Target, an antitoxin VbhA family protein from Actinomycetes: MTGMQLEERWPDLFEGLDEGQRDRIIEACADNWHEGWEPNREDLAFLVMRVRGQITTQEYLHRILKRAGVDAVAAHV

Starting antibody Fv, numbered sequentially along each chain: VH: QVQLQQSGAELVKPGASVKLSCKASGYNFTLYDMNWVRQRPEQGLEWIGWISPKNGETQYNEKFKGKATLTTDTSSSTAYMQLSRLTSEDSAVYFCARKGPGYGFAYWGQGTLVTVSA VL: DIVMTQSPATLSVTPGDRVSLSCRASQSIGMRLHWYQQKSHESPRLLIKYASTLESGIPSRFSGSGSGSDFTLSINSVEPEDVGVYYCQNYSRSGTTFGAGTKLELK

Modelled complex:
Amino acid sequence: MTGMQLEERWPDLFEGLDEGQRDRIIEACADNWHEGWEPNREDLAFLVMRVRGQITTQEYLHRILKRAGVDAVAAHV
Amino acid sequence: QVQLQQSGAELVKPGASVKLSCKASGYNFTLYDMNWVRQRPEQGLEWIGWISPKNGETQYNEKFKGKATLTTDTSSSTAYMQLSRLTSEDSAVYFCARKGPGYGFAYWGQGTLVTVSA
Amino acid sequence: DIVMTQSPATLSVTPGDRVSLSCRASQSIGMRLHWYQQKSHESPRLLIKYASTLESGIPSRFSGSGSGSDFTLSINSVEPEDVGVYYCQNYSRSGTTFGAGTKLELK
């Protein structure tokens, strides 16, 4: 994997998002990637749901913790 | 195909104002900020600011506050930059630019030359 | 304000050379660093985004590395068409800064 290619790999997840929403997603993912997170669709989909307002921050963190504890810590911000 | 088409060269006198345009096509204009960048002769790139066509939100480089005013017209998919109280220091090429996937300005207009001459 | 410092200011090279261009941020910017090429009389062209991700359509001889405050653009075998000025950029929605550029020239 050579770098972070979120929208190129999963363009459907970004459909209809505005610049501020995309910015929040990409910045959170870039910080996690820098700390060793491997980009994947399922984690990204949960983050997109949070940014779209489809789930609460608490629900988002719960889902991430359930998948992997390290990832949940990195998803703060 | 994303395209940014800028207005033609301007020759203006000191103290005047000019309004530059950047017409966008090939994407949903409201979903992406439009950035503006100055390049003075034989100099580097200077970021001026961005505007969100969705809600009119702006962010300016402090250097350009009071000099540049960014607006949009969503019905024509056009971003504008007005430069006021022009001096010779404002002579430059001005670009509009938009982010691509994964950040970075992937799309640039061709640039508009502004020459301020007494 | 974040200052982006590029070195060298000018780099004279022979086709086939391996070259490295440096960009240093005055404070940590994580991986929010992008690289551009500008040829004479042209608009800038995005080469590398987020420190190391190659933009689609850019030749594989270009690569980027680094994080935090020190970043490098590498060309593993310079071609004559690579002549131009190379800029690094720190980007965020709160603001962005370009470096002053490194001019790449033949000889």

Every structure and binding effect described here is computed, not measured.

## Trial 1

Heavy-chain aspartate 33 goes to asparagine, lysine 99 to arginine and tyrosine 103 to arginine, and light-chain methionine 31 to histidine. On the target, Asp33 sits against the like-charged Glu19, Lys99 forms a salt bridge with Glu19, Tyr103 touches Asp23 and Ile26, and Met31 touches Trp33.

The set is predicted to strengthen binding and becomes the current lead. Arg99 bridges to the target's Glu7 and Asp23, and Arg103 to Asp23 and Glu27. Asn33 keeps a backbone hydrogen bond with Glu19 without the repulsion, while His31 only grazes the target. Better charge matching to this acidic surface is the likely reason, though no mutation is isolated.

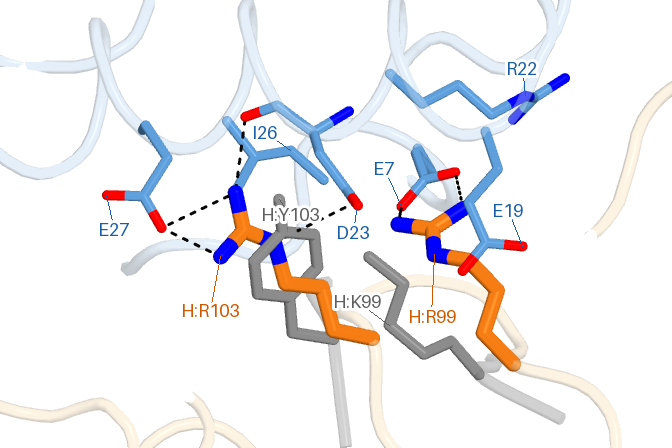
Heavy-chain tyrosine 103 to arginine and lysine 99 to arginine, with old side chains gray, new ones orange, and target residues including Glu7, Asp23 and Glu27 blue. Each close-up shows one of several predicted models, with close polar atoms joined by dashes; the description keeps to bonds found in a majority of the models.

## Trial 2

Heavy-chain tyrosine 32 becomes tryptophan, and proline 101 becomes tyrosine. Tyr32 hydrogen-bonds to the target's Arg22, and Pro101 rests against its Glu7 and Glu8.

Predicted binding strengthens, making this the current lead. Trp32 lies against Arg22 without the hydrogen bond, and Tyr101 extends to the target's Pro11. The larger rings probably bury more surface.

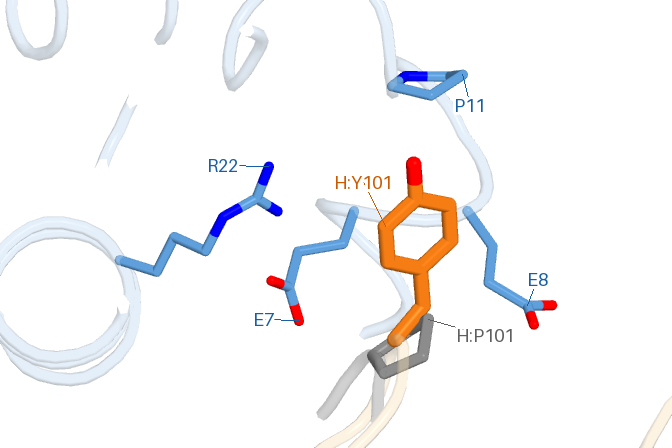
Heavy-chain proline 101 to tyrosine, beside target Glu7, Glu8 and Pro11.

## Trial 3

This trial combines heavy-chain arginine 99 to proline with light-chain histidine 31 to isoleucine, arginine 32 to tryptophan and tyrosine 91 to tryptophan. Arg99 bridges to the target's Glu7, Glu19 and Asp23, Arg32 pairs with Glu27, and Tyr91 hydrogen-bonds to Glu19 and Asp23. His31 has no stable partner.

The combination is predicted to weaken binding severely and is dropped. The antibody cannot be placed reliably, so its new contacts are unknown. Removing positive charge opposite the acidic patch is a plausible cause.

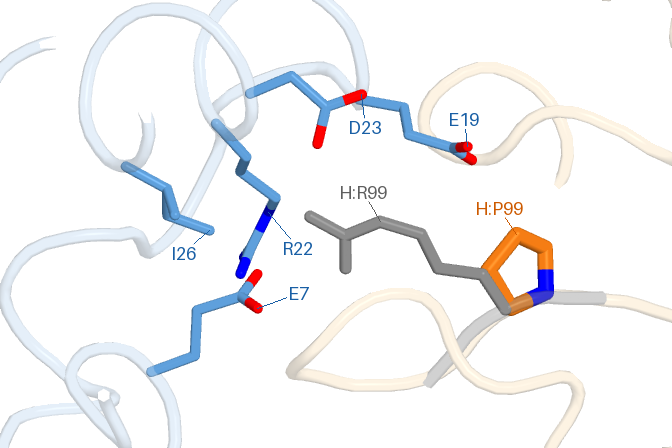
Heavy-chain arginine 99 to proline, overlaid on the lead's pose near target Glu7, Glu19 and Asp23.

## Trial 4

Heavy-chain arginine 99 changes to tyrosine, and light-chain arginine 32 to lysine. Arg99 pairs with the target's Glu7, Glu19 and Asp23, and Arg32 with Glu27.

Binding is predicted to weaken, so the current lead stays. Tyr99 only brushes Glu19, Lys32 makes no lasting contact, and heavy-chain Arg103 trades Glu27 for Glu7. The thinner network of salt bridges probably accounts for the loss.

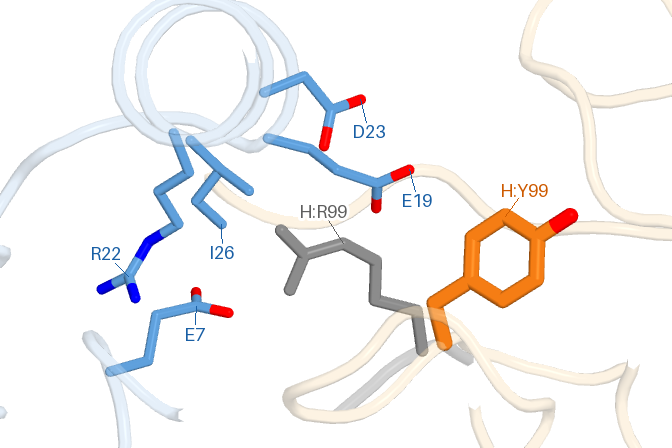
Heavy-chain arginine 99 to tyrosine, near target Glu7, Glu19 and Asp23.

## Trial 5

The mutations are heavy-chain leucine 31 to isoleucine and light-chain tyrosine 50 to asparagine. Leu31 lies against the target's Gly16 and Asp18, with a backbone hydrogen bond to Glu19, while Tyr50 touches Met4.

Predicted binding is essentially unchanged, and neither mutation is kept. Ile31 preserves the leucine's contacts and adds the target's Leu17, whereas Asn50 loses Met4. A gain and a loss may cancel, or both may be minor.

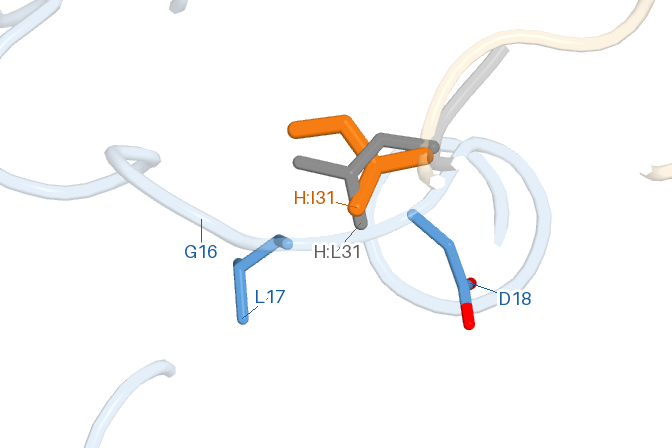
Heavy-chain leucine 31 to isoleucine, beside target Gly16, Leu17 and Asp18.

## Trial 6

Heavy-chain glycine 100 goes to glutamate, and tyrosine 101 to glutamine. Gly100 skims the target's Glu7, and Tyr101 covers Glu7, Glu8 and Pro11.

The pair is predicted to weaken binding sharply and is discarded. Glu100 finds no partner, Gln101 retains only Glu7, and heavy-chain Gly102 loses its backbone hydrogen bond to Glu7. The salt bridges to the target's Glu27 also go. An acid facing an acidic surface may unsettle the loop, compounding the loss of the ring.

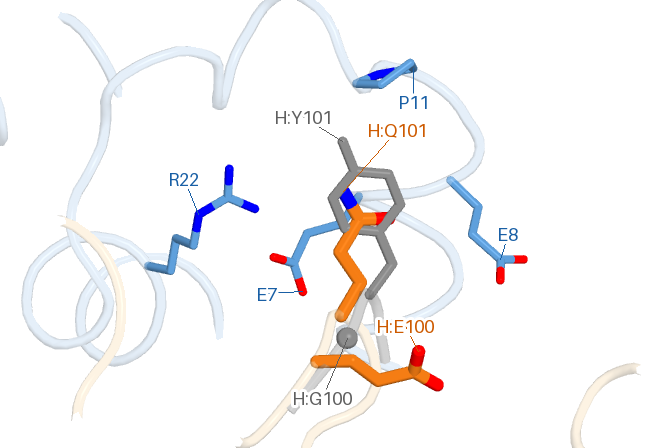
Heavy-chain tyrosine 101 to glutamine and glycine 100 to glutamate, near target Glu7, Glu8 and Pro11.

## Trial 7

Light-chain tyrosine 50 becomes tryptophan, and tyrosine 91 becomes arginine. Tyr50 touches the target's Met4, and Tyr91 hydrogen-bonds to Glu19 and Asp23.

Together they are predicted to strengthen binding, and the variant takes over as the current lead. Trp50 spans the target's Met4, Ile26 and Ala30, and Arg91 forms a salt bridge with Glu19. Fuller coverage of this hydrophobic patch, the added charge pair, or both could be responsible.

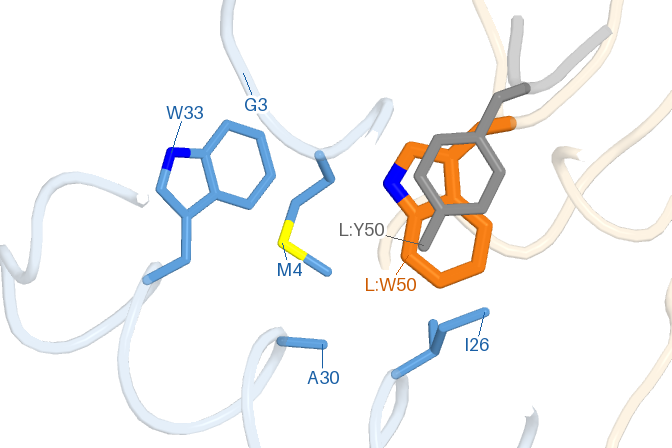
Light-chain tyrosine 50 to tryptophan, among target Met4, Ile26, Ala30 and Trp33.

## Trial 8

Heavy-chain tyrosine 101 to histidine comes with light-chain arginine 91 to glutamate. Tyr101 rests on the target's Glu7, Glu8 and Pro11, and Arg91 pairs with Glu19.

Predicted binding weakens greatly, leaving the current lead in place. His101 reaches only Glu7, Glu91 holds no contact, and heavy-chain Arg99 loses its bridge to Glu7. Reversing the charge near Glu19 likely turns attraction into repulsion, while the smaller ring covers less.

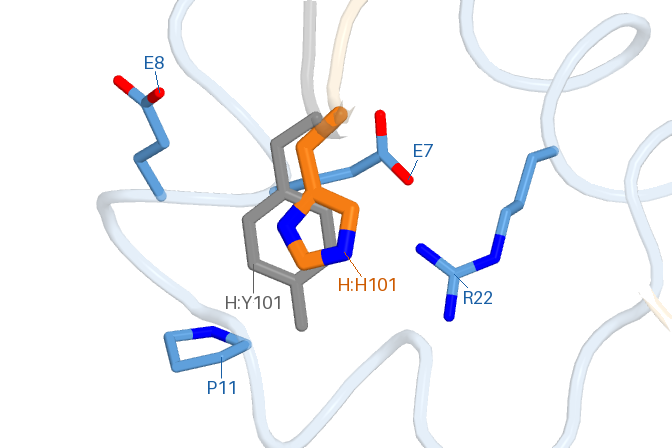
Heavy-chain tyrosine 101 to histidine, beside target Glu7, Glu8 and Pro11.

## Trial 9

In the heavy chain, leucine 31 goes to methionine, arginine 99 to histidine, tyrosine 101 to methionine and arginine 103 to serine. Leu31 touches the target's Gly16 and Asp18, and Tyr101 its Glu7, Glu8 and Pro11. Between them, the arginines bridge to Glu7, Glu19, Asp23 and Glu27.

This set is predicted to weaken binding severely and is not kept. No trustworthy binding arrangement emerges, so any explanation is tentative, but losing both CDR-H3 arginines may leave the loop unanchored.

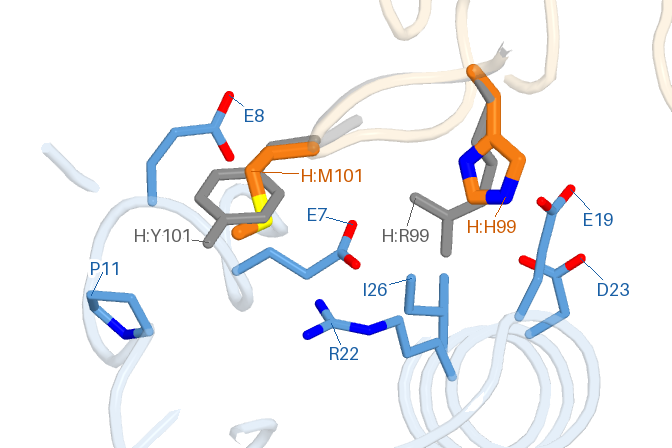
Heavy-chain tyrosine 101 to methionine and arginine 99 to histidine, overlaid on the lead's pose near target Glu7, Pro11 and Glu19.

## Trial 10

Heavy-chain leucine 31 changes to phenylalanine, and arginine 103 to alanine. Leu31 contacts the target's Gly16 and Asp18, while Arg103 bridges to Asp23 and Glu27 and leans on Ile26.

The prediction is weaker binding, and the current lead stands. Phe31 loses Asp18, and Ala103 merely grazes Glu7. Light-chain Arg32 and Arg91 gain bridges to the target's Asp31 and Asp23, respectively, apparently without making up the loss.

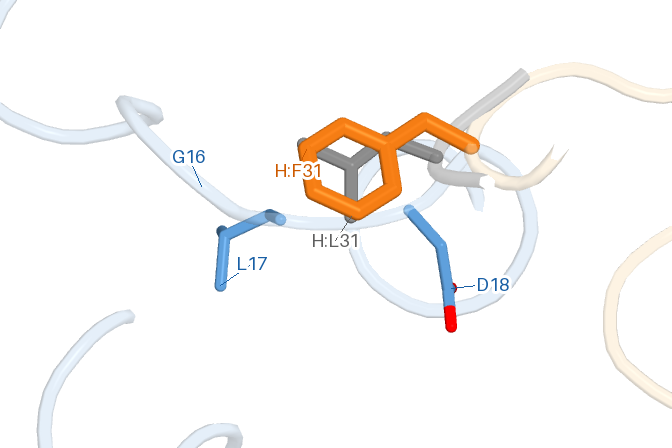
Heavy-chain leucine 31 to phenylalanine, beside target Gly16, Leu17 and Asp18.

## Trial 11

Heavy-chain leucine 31 to phenylalanine is now paired with tryptophan 32 to alanine. Leu31 meets the target's Gly16 and Asp18, and Trp32 lies against Arg22.

These mutations are predicted to weaken binding and are set aside. Phe31 again misses Asp18, and Ala32 leaves Arg22 uncovered. Heavy-chain Arg99 loses Asp23 and sits near the like-charged Arg22, suggesting that the ring helps organize its surroundings.

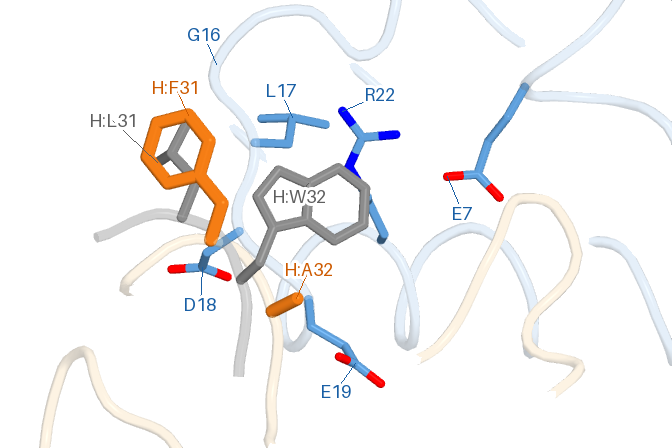
Heavy-chain leucine 31 to phenylalanine and tryptophan 32 to alanine, near target Gly16, Asp18 and Arg22.

## Trial 12

Heavy-chain glycine 102 becomes tryptophan, and light-chain arginine 32 becomes tyrosine. The Gly102 backbone hydrogen-bonds to the target's Glu7, and Arg32 pairs with Glu27.

Binding is predicted to weaken markedly, so neither is carried forward. Trp102 keeps the backbone bond and adds the target's Met4, Leu6 and Ile26, but heavy-chain Arg103 loses Ile26 and light-chain Arg91 loses Glu19. Tyr32 hardly reaches Glu27, which light-chain Arg93 picks up. Crowding may contribute, though the contacts do not fully explain so large a drop.

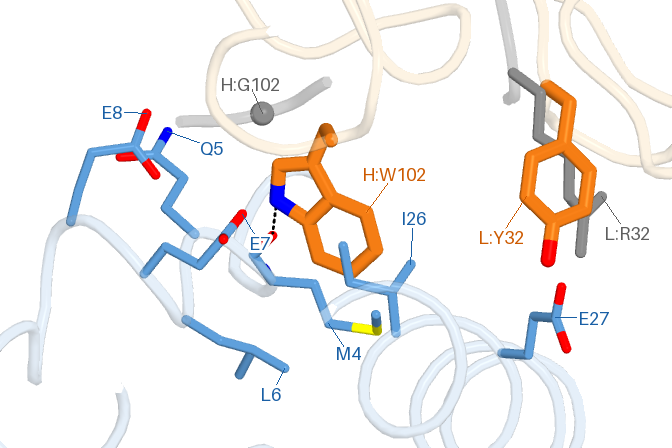
Heavy-chain glycine 102 to tryptophan and light-chain arginine 32 to tyrosine, near target Met4, Glu7, Ile26 and Glu27.

## Trial 13

Starting residues return through heavy-chain tryptophan 32 to tyrosine, tyrosine 101 to proline and arginine 103 to tyrosine, plus light-chain histidine 31 to methionine. On the target, Trp32 touches Arg22, Tyr101 covers Glu7, Glu8 and Pro11, Arg103 bridges to Asp23 and Glu27, and His31 touches Trp33.

The reversion is predicted to weaken binding, and the current lead remains. Tyr32 and Met31 keep the same partners, but Pro101 misses Pro11, and Tyr103 offers a hydrogen bond to Glu27 in place of salt bridges. The CDR-H3 changes therefore seem the likelier cause.

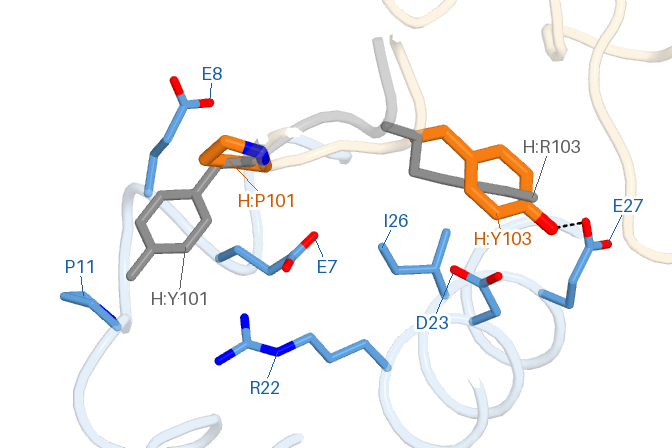
Heavy-chain arginine 103 to tyrosine and tyrosine 101 to proline, near target Pro11, Asp23 and Glu27.

## Trial 14

Heavy-chain arginine 99 goes to histidine, and tyrosine 101 to glutamine. Arg99 bridges to the target's Glu7, Glu19 and Asp23, and Tyr101 covers Glu7, Glu8 and Pro11.

Weaker binding is predicted, and the pair is dropped. His99 engages only Glu19, through a hydrogen bond and close contact, and Gln101 touches only Glu7. Histidine, shorter and mostly neutral, probably cannot link the acids as arginine does.

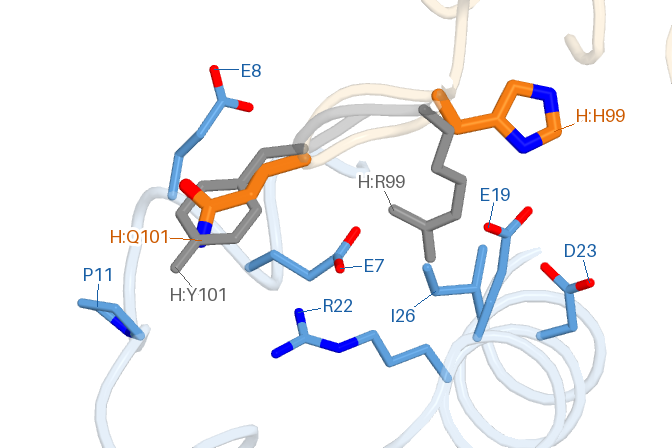
Heavy-chain arginine 99 to histidine and tyrosine 101 to glutamine, near target Glu7, Pro11 and Glu19.

## Trial 15

Heavy-chain leucine 31 changes to aspartate, and light-chain arginine 32 to lysine. Leu31 lies against the target's Gly16 and Asp18, and Arg32 pairs with Glu27.

The variant is predicted to weaken binding and is not kept. Lys32 preserves the salt bridge here, while heavy-chain Asp31 retains only the backbone bond to Glu19. That points tentatively to the aspartate, which gives up nonpolar contact and adds negative charge near Asp18.

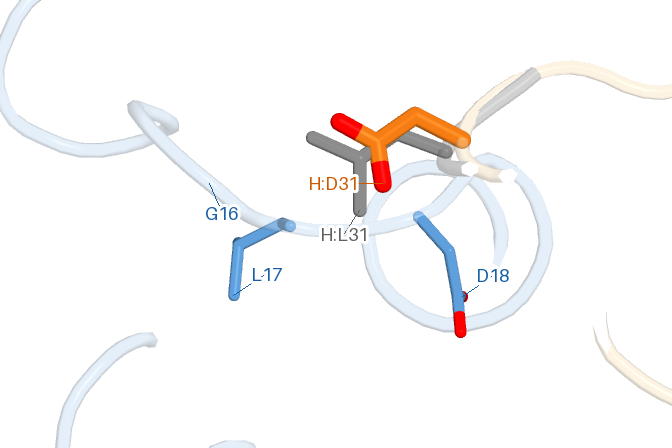
Heavy-chain leucine 31 to aspartate, beside target Gly16, Leu17 and Asp18.

## Final design

The best design carries the mutations of trials 1, 2 and 7. It is predicted to bind far more strongly than the start, with a confidently modelled interface.

Its sequence: VH: QVQLQQSGAELVKPGASVKLSCKASGYNFTLWNMNWVRQRPEQGLEWIGWISPKNGETQYNEKFKGKATLTTDTSSSTAYMQLSRLTSEDSAVYFCARRGYGRGFAYWGQGTLVTVSA VL: DIVMTQSPATLSVTPGDRVSLSCRASQSIGHRLHWYQQKSHESPRLLIKWASTLESGIPSRFSGSGSGSDFTLSINSVEPEDVGVYYCQNRSRSGTTFGAGTKLELK

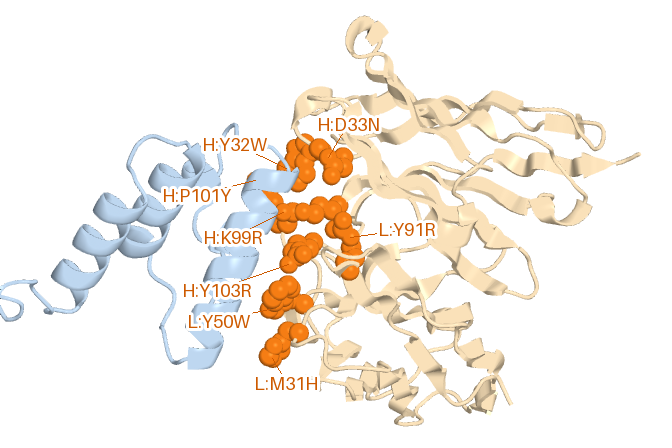
The final complex, with the target pale blue, the antibody pale orange, and side chains that differ from the start as orange spheres.

## What the target wants

The predictions favor long, positive side chains facing the target's Glu7, Glu19, Asp23 and Glu27: arginines at heavy-chain 99 and 103 and light-chain 32 and 91, with neutral asparagine at heavy-chain 33. Heavy-chain Lys54 and light-chain Lys49, never varied, add bridges to the target's Asp18 and Glu8.

Around these charges, they favor large aromatics: heavy-chain Tyr101 reaching the target's Pro11, heavy-chain Trp32 against Arg22, and light-chain Trp50 over Met4, Ile26 and Ala30. An aliphatic residue such as leucine or isoleucine suits heavy-chain 31, beside the target's Gly16 and Asp18.

They disfavor acids at heavy-chain 31 and 100 or light-chain 91, neutral replacements for the arginines, smaller residues at heavy-chain 101, and bulk in place of heavy-chain Gly102. Because every trial combines mutations, each single-position preference remains an inference.